A nanobody against a rhodanese-like domain-containing protein from Mollicutes

Target sequence: MKNSIEISNEKFFELLDKGWQVIDVRDKYEYENFEKFLPSLNISYPEVLEDVKKKWPNLDAKLIFVCNHGNRSGLTARYLHKLGYFNVYVLDTGIAGL

Starting nanobody (VHH) sequence: QVQLVESGGGLVQPGGRLRLSCAASGFTSPIDIMQWYRQSPGTERELVAAILISDNFTDYGDSVKGRFTISRDNAKTTVYLEMNSLKPEDTATYYCSALVQGKMYWGRGTQVTVSS

The site centered on the target's Tyr45, Pro46, Leu49, Leu75 and Tyr79, a largely hydrophobic patch on helices. Arg78 and Lys82 gave it a basic edge, and the loop residues Glu50 and Asp51 an acidic one. In the starting binder, CDR1 lay over the patch, CDR2 ran from the target's Asn71 to the basic edge, and CDR3 reached the acidic side. Numbering is sequential along each chain and follows no antibody scheme.

All structures and outcomes here came from a structure prediction model, and real binding may differ. Each mutant was built on, and compared with, the incumbent, meaning the best design up to that point.

Mutant 1. S54D+F57R+M104E ranked far worse than the starting design. The model could not place it reliably, so only the old contacts offered clues. The binder's Phe57 had rested against the target's Leu75 and Arg78, and its Met104 against Pro46, Leu49 and Glu50. Arginine near Arg78 and glutamate near Glu50 may each have traded nonpolar contact for repulsion, but no single mutation could be blamed.

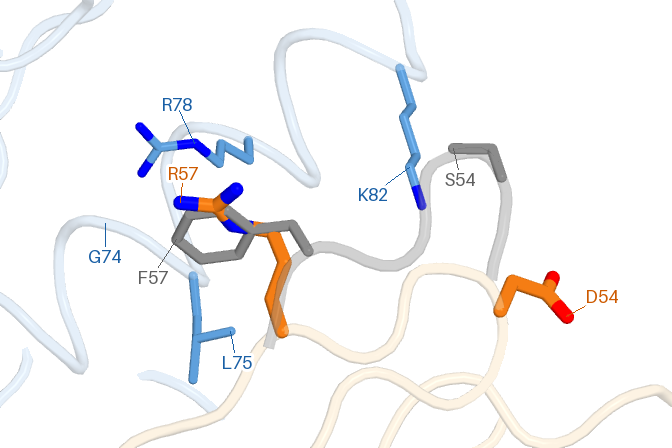
F57R and S54D near the target's Leu75, Arg78 and Lys82, with old side chains in gray, new ones in orange and target residues in blue. Dashes in these pictures mark polar contacts in a single prediction; only those that persist from model to model count as bonds in the text.

Mutant 2. S54D+F57Y+G102Y was favored by the calculation and became the incumbent. In CDR2, Tyr57 kept the contacts with the target's Leu75 and Arg78 and added a hydrogen bond to Arg78. The new Asp54 only grazed the target's Lys82, while the binder's Asp55 formed a salt bridge with it. In CDR3, Tyr102 exchanged glycine's backbone hydrogen bond with the target's Asp51 for contact with its Val52, Lys53 and Leu83. The gain belonged to the combination.

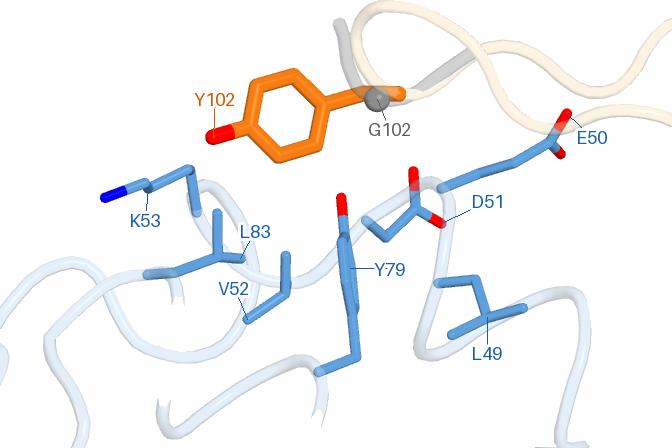
G102Y beside the target's Asp51, Val52, Lys53 and Leu83.

Mutant 3. With Y57Q, predicted binding was far weaker. Glutamine still hydrogen-bonded to the target's Arg78 but lost the ring's packing against Leu75 and Arg78, and the binder's Leu52 came away from the target's Tyr79 and Lys82. This single mutation suggested that a hydrogen bond could not replace the aromatic surface.

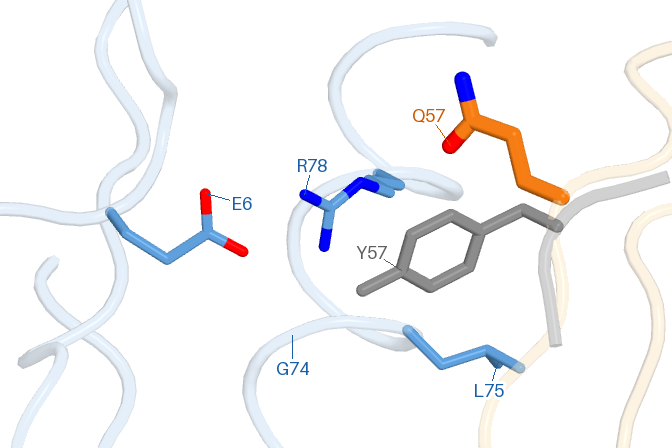
Y57Q with the target's Gly74, Leu75 and Arg78.

Mutant 4. L99W was strongly disfavored. Leucine at this CDR3 position had fitted against the target's Leu49 and Tyr79. Tryptophan instead lay against Pro46, Leu49 and Glu50, where the binder's Met104 also sat, and Met104 lost its contact with Leu49 and its backbone hydrogen bond to Glu50. The larger ring probably crowded its neighbor.

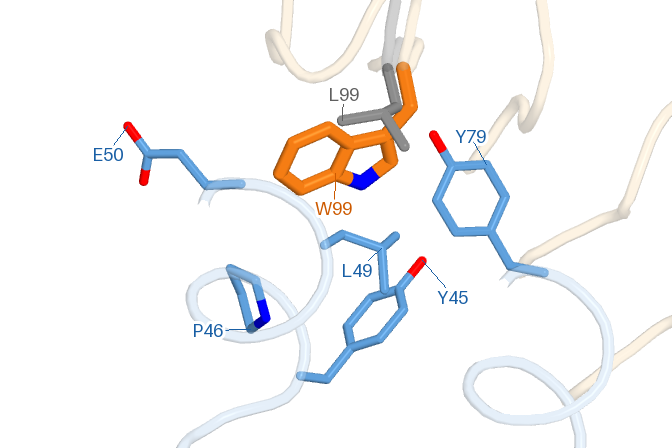
L99W among the target's Pro46, Leu49, Glu50 and Tyr79.

Mutant 5. Under I33V+D59E+M104N, the modelled interface deteriorated. Ile33 in CDR1 had reached the target's Leu49, Leu75 and Tyr79, whereas the shorter valine only brushed the patch. Asn104 added a hydrogen bond to the target's Glu50 but gave up Pro46 and Leu49. Glu59 met the target's Asn71 and Leu75 as aspartate had. Thinner hydrophobic contact was a plausible cause, though the mutations were not separated.

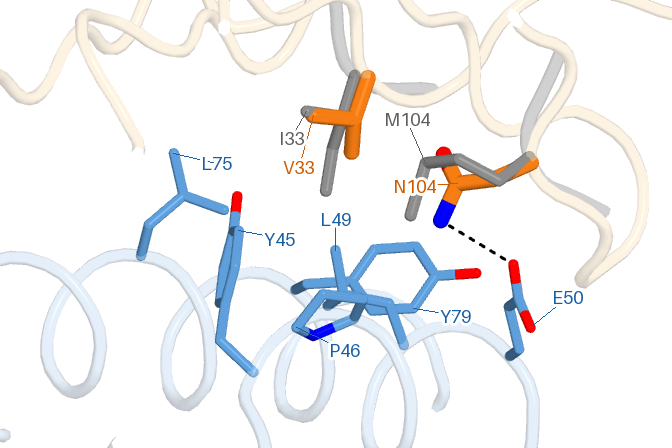
M104N and I33V with the target's Pro46, Leu49, Glu50, Leu75 and Tyr79.

Mutant 6. D54S+N56G+Y102G ranked worse. Ser54 hydrogen-bonded to the target's Lys82, and binder position 56 had no lasting target contact as either residue. Gly102 recovered its backbone bond with the target's Asp51 but surrendered the tyrosine's contacts with Val52, Lys53 and Leu83. Losing that surface or the negative charge at 54 might have mattered, as might extra flexibility in CDR2.

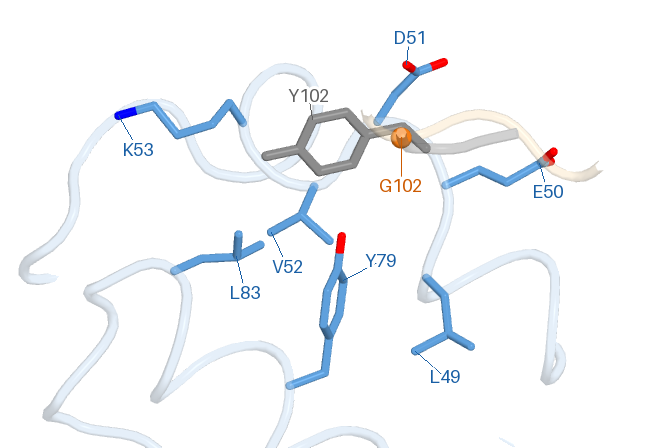
Y102G near the target's Asp51, Val52, Lys53 and Leu83.

Mutant 7. For I51V+D54Q+Y57L, the calculation predicted much weaker binding. Leu57 left the target's Leu75 and Arg78 and merely skimmed its Met1. Val51 lost the isoleucine's faint contact with the target's Leu75, and Gln54 stayed as marginal to Lys82 as aspartate had been. Read alongside mutant 3, this hinted that position 57 needed a flat ring as well as hydrophobicity, although the other mutations may have contributed.

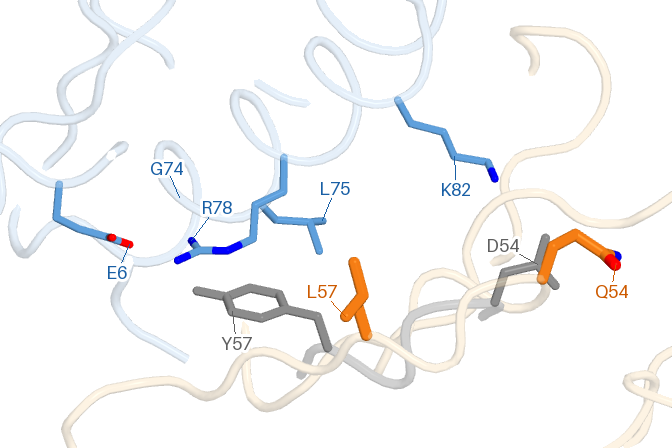
Y57L and D54Q with the target's Leu75, Arg78 and Lys82.

Mutant 8. L52F+D59Q+K103R ranked about level with the incumbent, which was retained. Phe52 in CDR2 added the target's Leu75 to leucine's contacts with Arg78, Tyr79 and Lys82. Gln59 and Arg103 behaved much like the residues they replaced, while the binder's Ile33 lost hold of the target's Leu49 and Leu75. A tie like this could mean either that every mutation was neutral or that their effects cancelled.

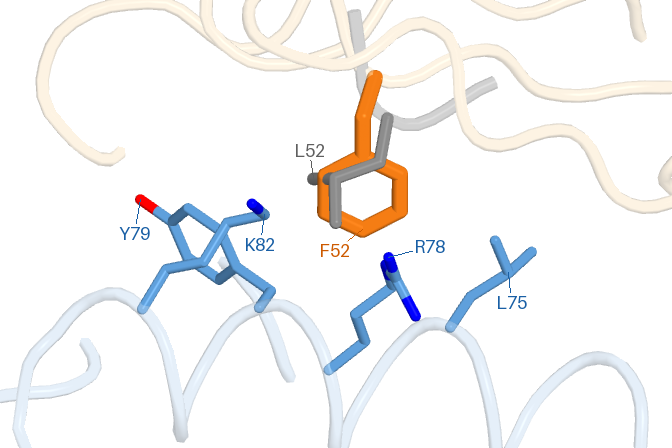
L52F facing the target's Leu75, Arg78, Tyr79 and Lys82.

Mutant 9. A50L+L99T+Y102Q was heavily disfavored by the calculation. No dependable binding arrangement emerged. The binder's Ala50 had sat just within reach of the target's Tyr45 and Leu75, where leucine may have been too bulky. Threonine at 99 offered less nonpolar surface to the target's Leu49 and Tyr79, and glutamine removed the ring at 102. Any of these could have been responsible.

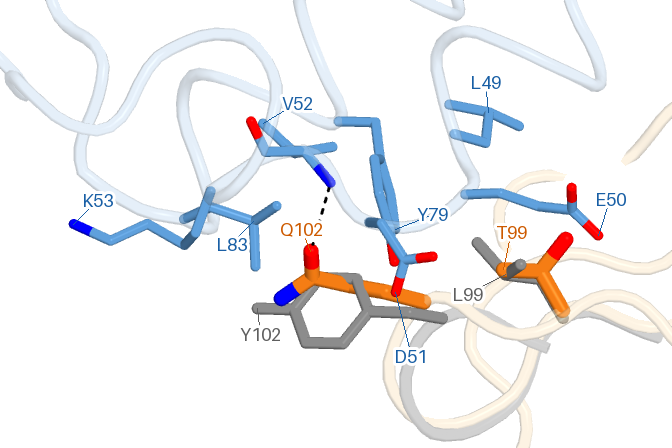
Y102Q and L99T with the target's Leu49, Val52, Lys53, Tyr79 and Leu83.

Mutant 10. With L52F alone, predicted binding was stronger, and this became the incumbent. The ring again spanned the target's Leu75, Arg78, Tyr79 and Lys82, probably filling that surface better than leucine. Salt bridges formed from the binder's Asp54 to Lys82 and from its Asp55 to Arg78, although its Tyr57 lost the hydrogen bond to Arg78 and CDR1 lost some packing. In hindsight, D59Q, K103R or both had apparently offset this benefit in mutant 8.

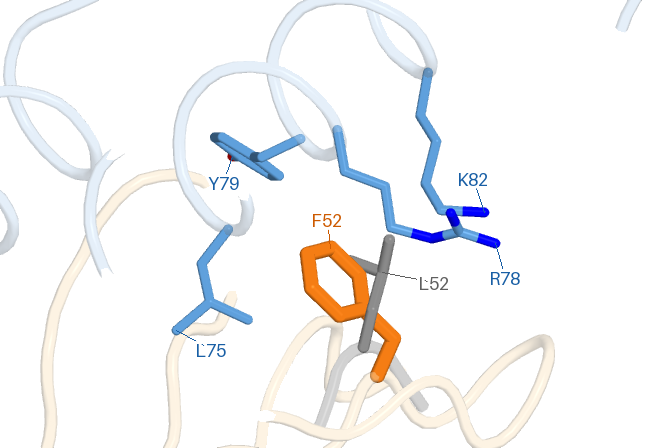
L52F with the target's Leu75, Arg78, Tyr79 and Lys82.

Mutant 11. D55N+Y102G+M104L improved the modelled interface, and all three mutations were carried forward. Leu104 kept the backbone hydrogen bond to the target's Glu50 and reached Pro46, which methionine no longer did in the previous incumbent. Gly102 again traded ring contacts for a backbone bond with the target's Asp51, and framework Tyr37 settled against the target's Tyr45 and Pro46. Asn55 gave up the salt bridges to the target's Arg78 and Lys82, so those were evidently dispensable here. Closer seating on the Pro46 side may have compensated. Since Y102G also appeared in the lower-ranked mutant 6, its own effect remained uncertain.

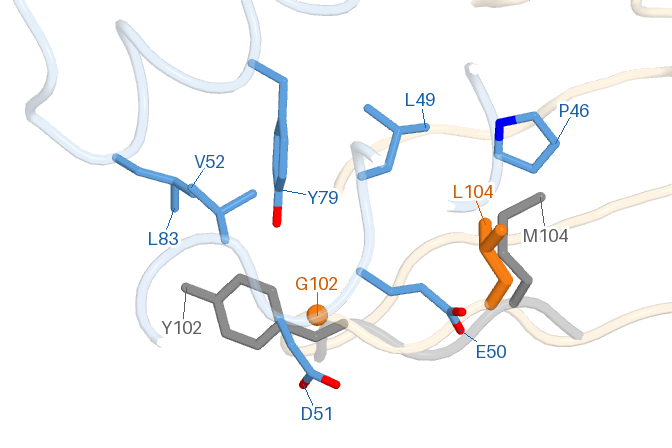
Y102G and M104L with the target's Pro46, Glu50, Asp51 and Val52.

Mutant 12. Y57F left predicted binding essentially unchanged, and tyrosine stayed. In the incumbent, Tyr57 had regained its hydrogen bond to the target's Arg78. Phenylalanine dropped that bond but still lay against Leu75 and Arg78. This complemented mutant 3: the ring seemed to do the work, and the hydroxyl added little.

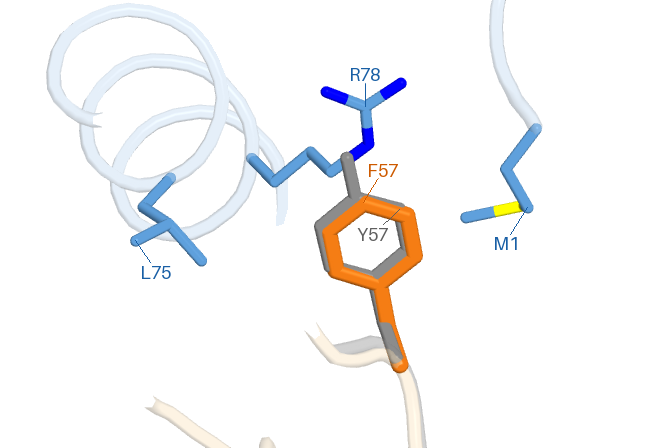
Y57F beside the target's Leu75 and Arg78.

Mutant 13. Q35N+L99I+G102K ranked far below the incumbent. The model found no pose it could trust. Gln35 in CDR1 had both touched and hydrogen-bonded to the target's Tyr45, which the shorter asparagine might not reach. Isoleucine changed the branching of the side chain facing the target's Leu49 and Tyr79, and lysine at 102 might have disturbed the backbone bond with Asp51. These possibilities could not be told apart.

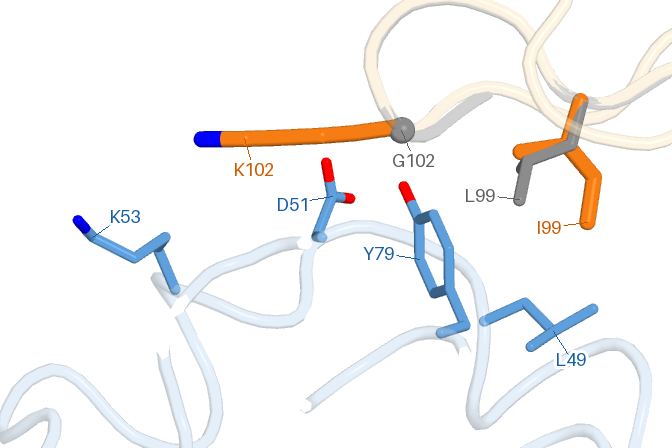
G102K and L99I, laid onto the earlier design's pose, with the target's Leu49, Asp51, Lys53 and Tyr79.

Mutant 14. After L104P, the modelled interface deteriorated sharply. Proline still touched the target's Glu50 but lost the backbone hydrogen bond to it, along with the contact with Pro46. Proline has no amide hydrogen to donate and restricts backbone shape, which probably explained the damage. A new backbone bond from the binder's Gly102 to the target's Tyr79 did not make up for it.

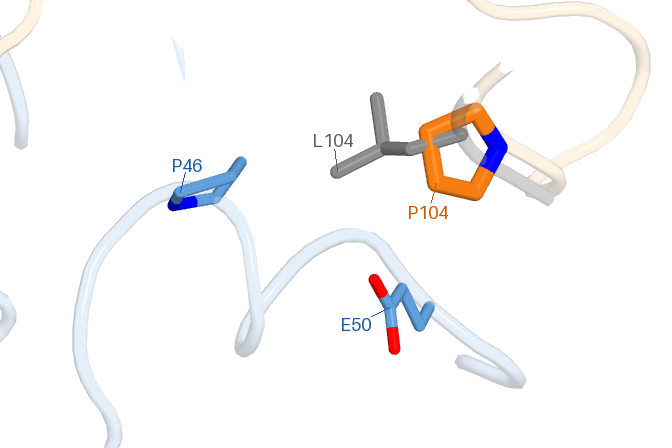
L104P next to the target's Pro46 and Glu50.

Mutant 15. D54N was disfavored. The incumbent's Asp54 formed a salt bridge with the target's Lys82, whereas asparagine made only glancing contact. Because the two side chains are nearly the same size, this was good evidence that the negative charge helped in this background.

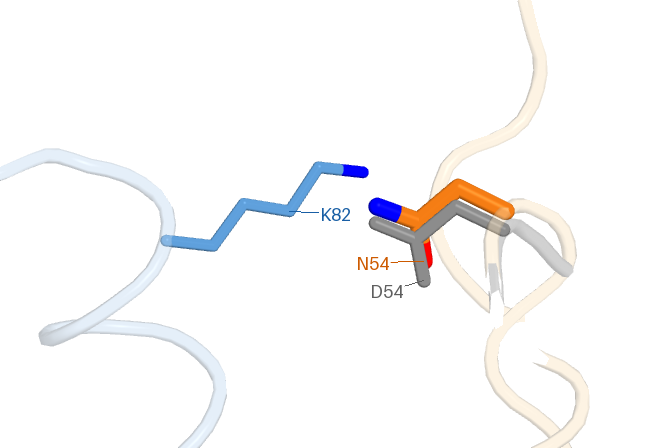
D54N opposite the target's Lys82.

Mutant 16. Predicted binding became far weaker with F52Y. Tyrosine kept the contacts with the target's Leu75, Arg78 and Tyr79 and even added hydrogen bonding to the backbone at Leu75 and Tyr79, so the contacts did not explain the result. Perhaps burying a hydroxyl against the helix cost more than it returned.

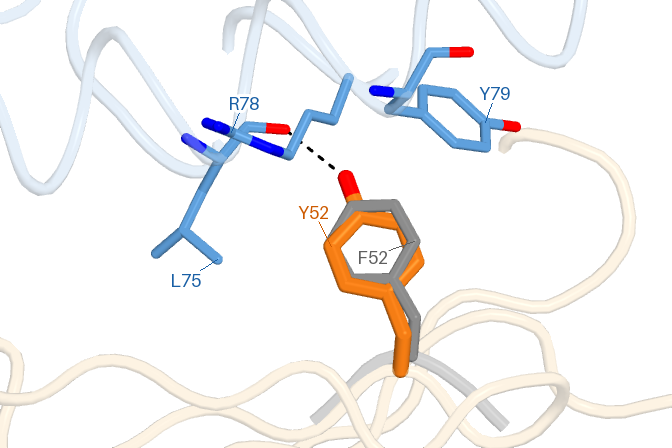
F52Y against the target's Leu75, Arg78 and Tyr79.

Mutant 17. Q35V+D54E+G102Y ranked much worse. Its placement on the target was too uncertain to read. Valine could not supply Gln35's hydrogen bond to the target's Tyr45, glutamate lengthened the side chain facing Lys82, and tyrosine at 102 had earlier come without the backbone bond to Asp51. Since earlier incumbents had tolerated Tyr102, position 35 was a reasonable suspect, though it was never changed alone.

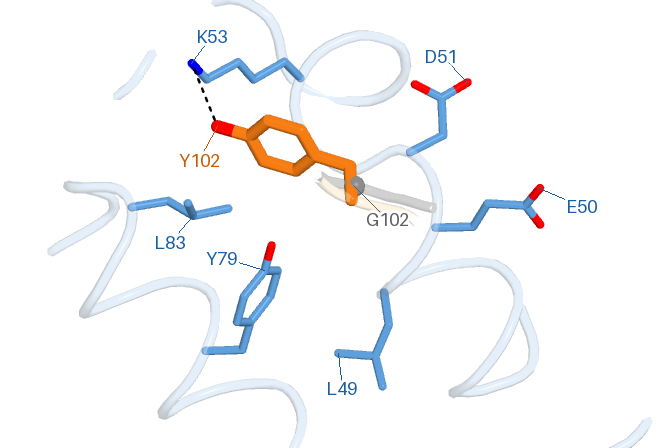
G102Y with the target's Glu50, Asp51, Lys53, Tyr79 and Leu83.

The best design overall was mutant 11. It differed from the start by L52F+S54D+D55N+F57Y+M104L, ranked far better, and had a confidently predicted interface.

Final sequence: QVQLVESGGGLVQPGGRLRLSCAASGFTSPIDIMQWYRQSPGTERELVAAIFIDNNYTDYGDSVKGRFTISRDNAKTTVYLEMNSLKPEDTATYYCSALVQGKLYWGRGTQVTVSS

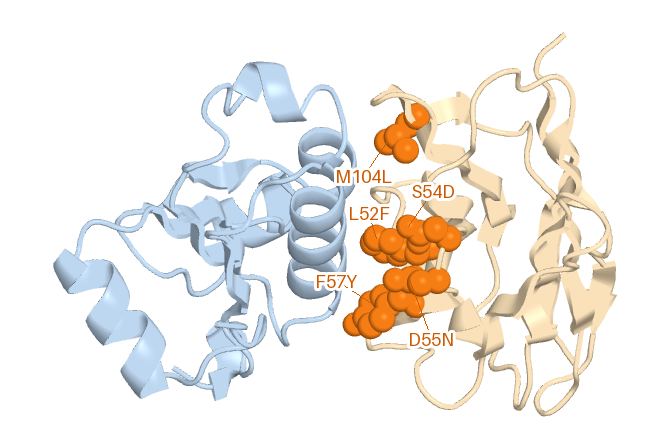
The final complex, with the target in pale blue, the binder in pale orange and side chains that differ from the start as orange spheres.

Against this target, the predictions favored aromatic cover for the helix carrying Leu75, Arg78 and Tyr79: phenylalanine at binder position 52, and tyrosine or phenylalanine at 57. They also favored aspartate at 54, opposite the target's Lys82. In CDR3, they favored leucine at 99 against the target's Leu49 and Tyr79, and a nonpolar residue such as leucine at 104 that could reach Pro46 while keeping its backbone bond to Glu50. Gln35 at the target's Tyr45 and Ile33 at its Tyr79 looked worth keeping, although the evidence came only from combined mutations. Position 102 accepted glycine or tyrosine, depending on its company.

The clearest things to avoid were tyrosine at 52, loss of the ring at 57, tryptophan at 99, proline at 104 and, less severely, loss of the charge at 54. In these predictions, added hydrogen bonds were a poor substitute for well-fitted nonpolar contact.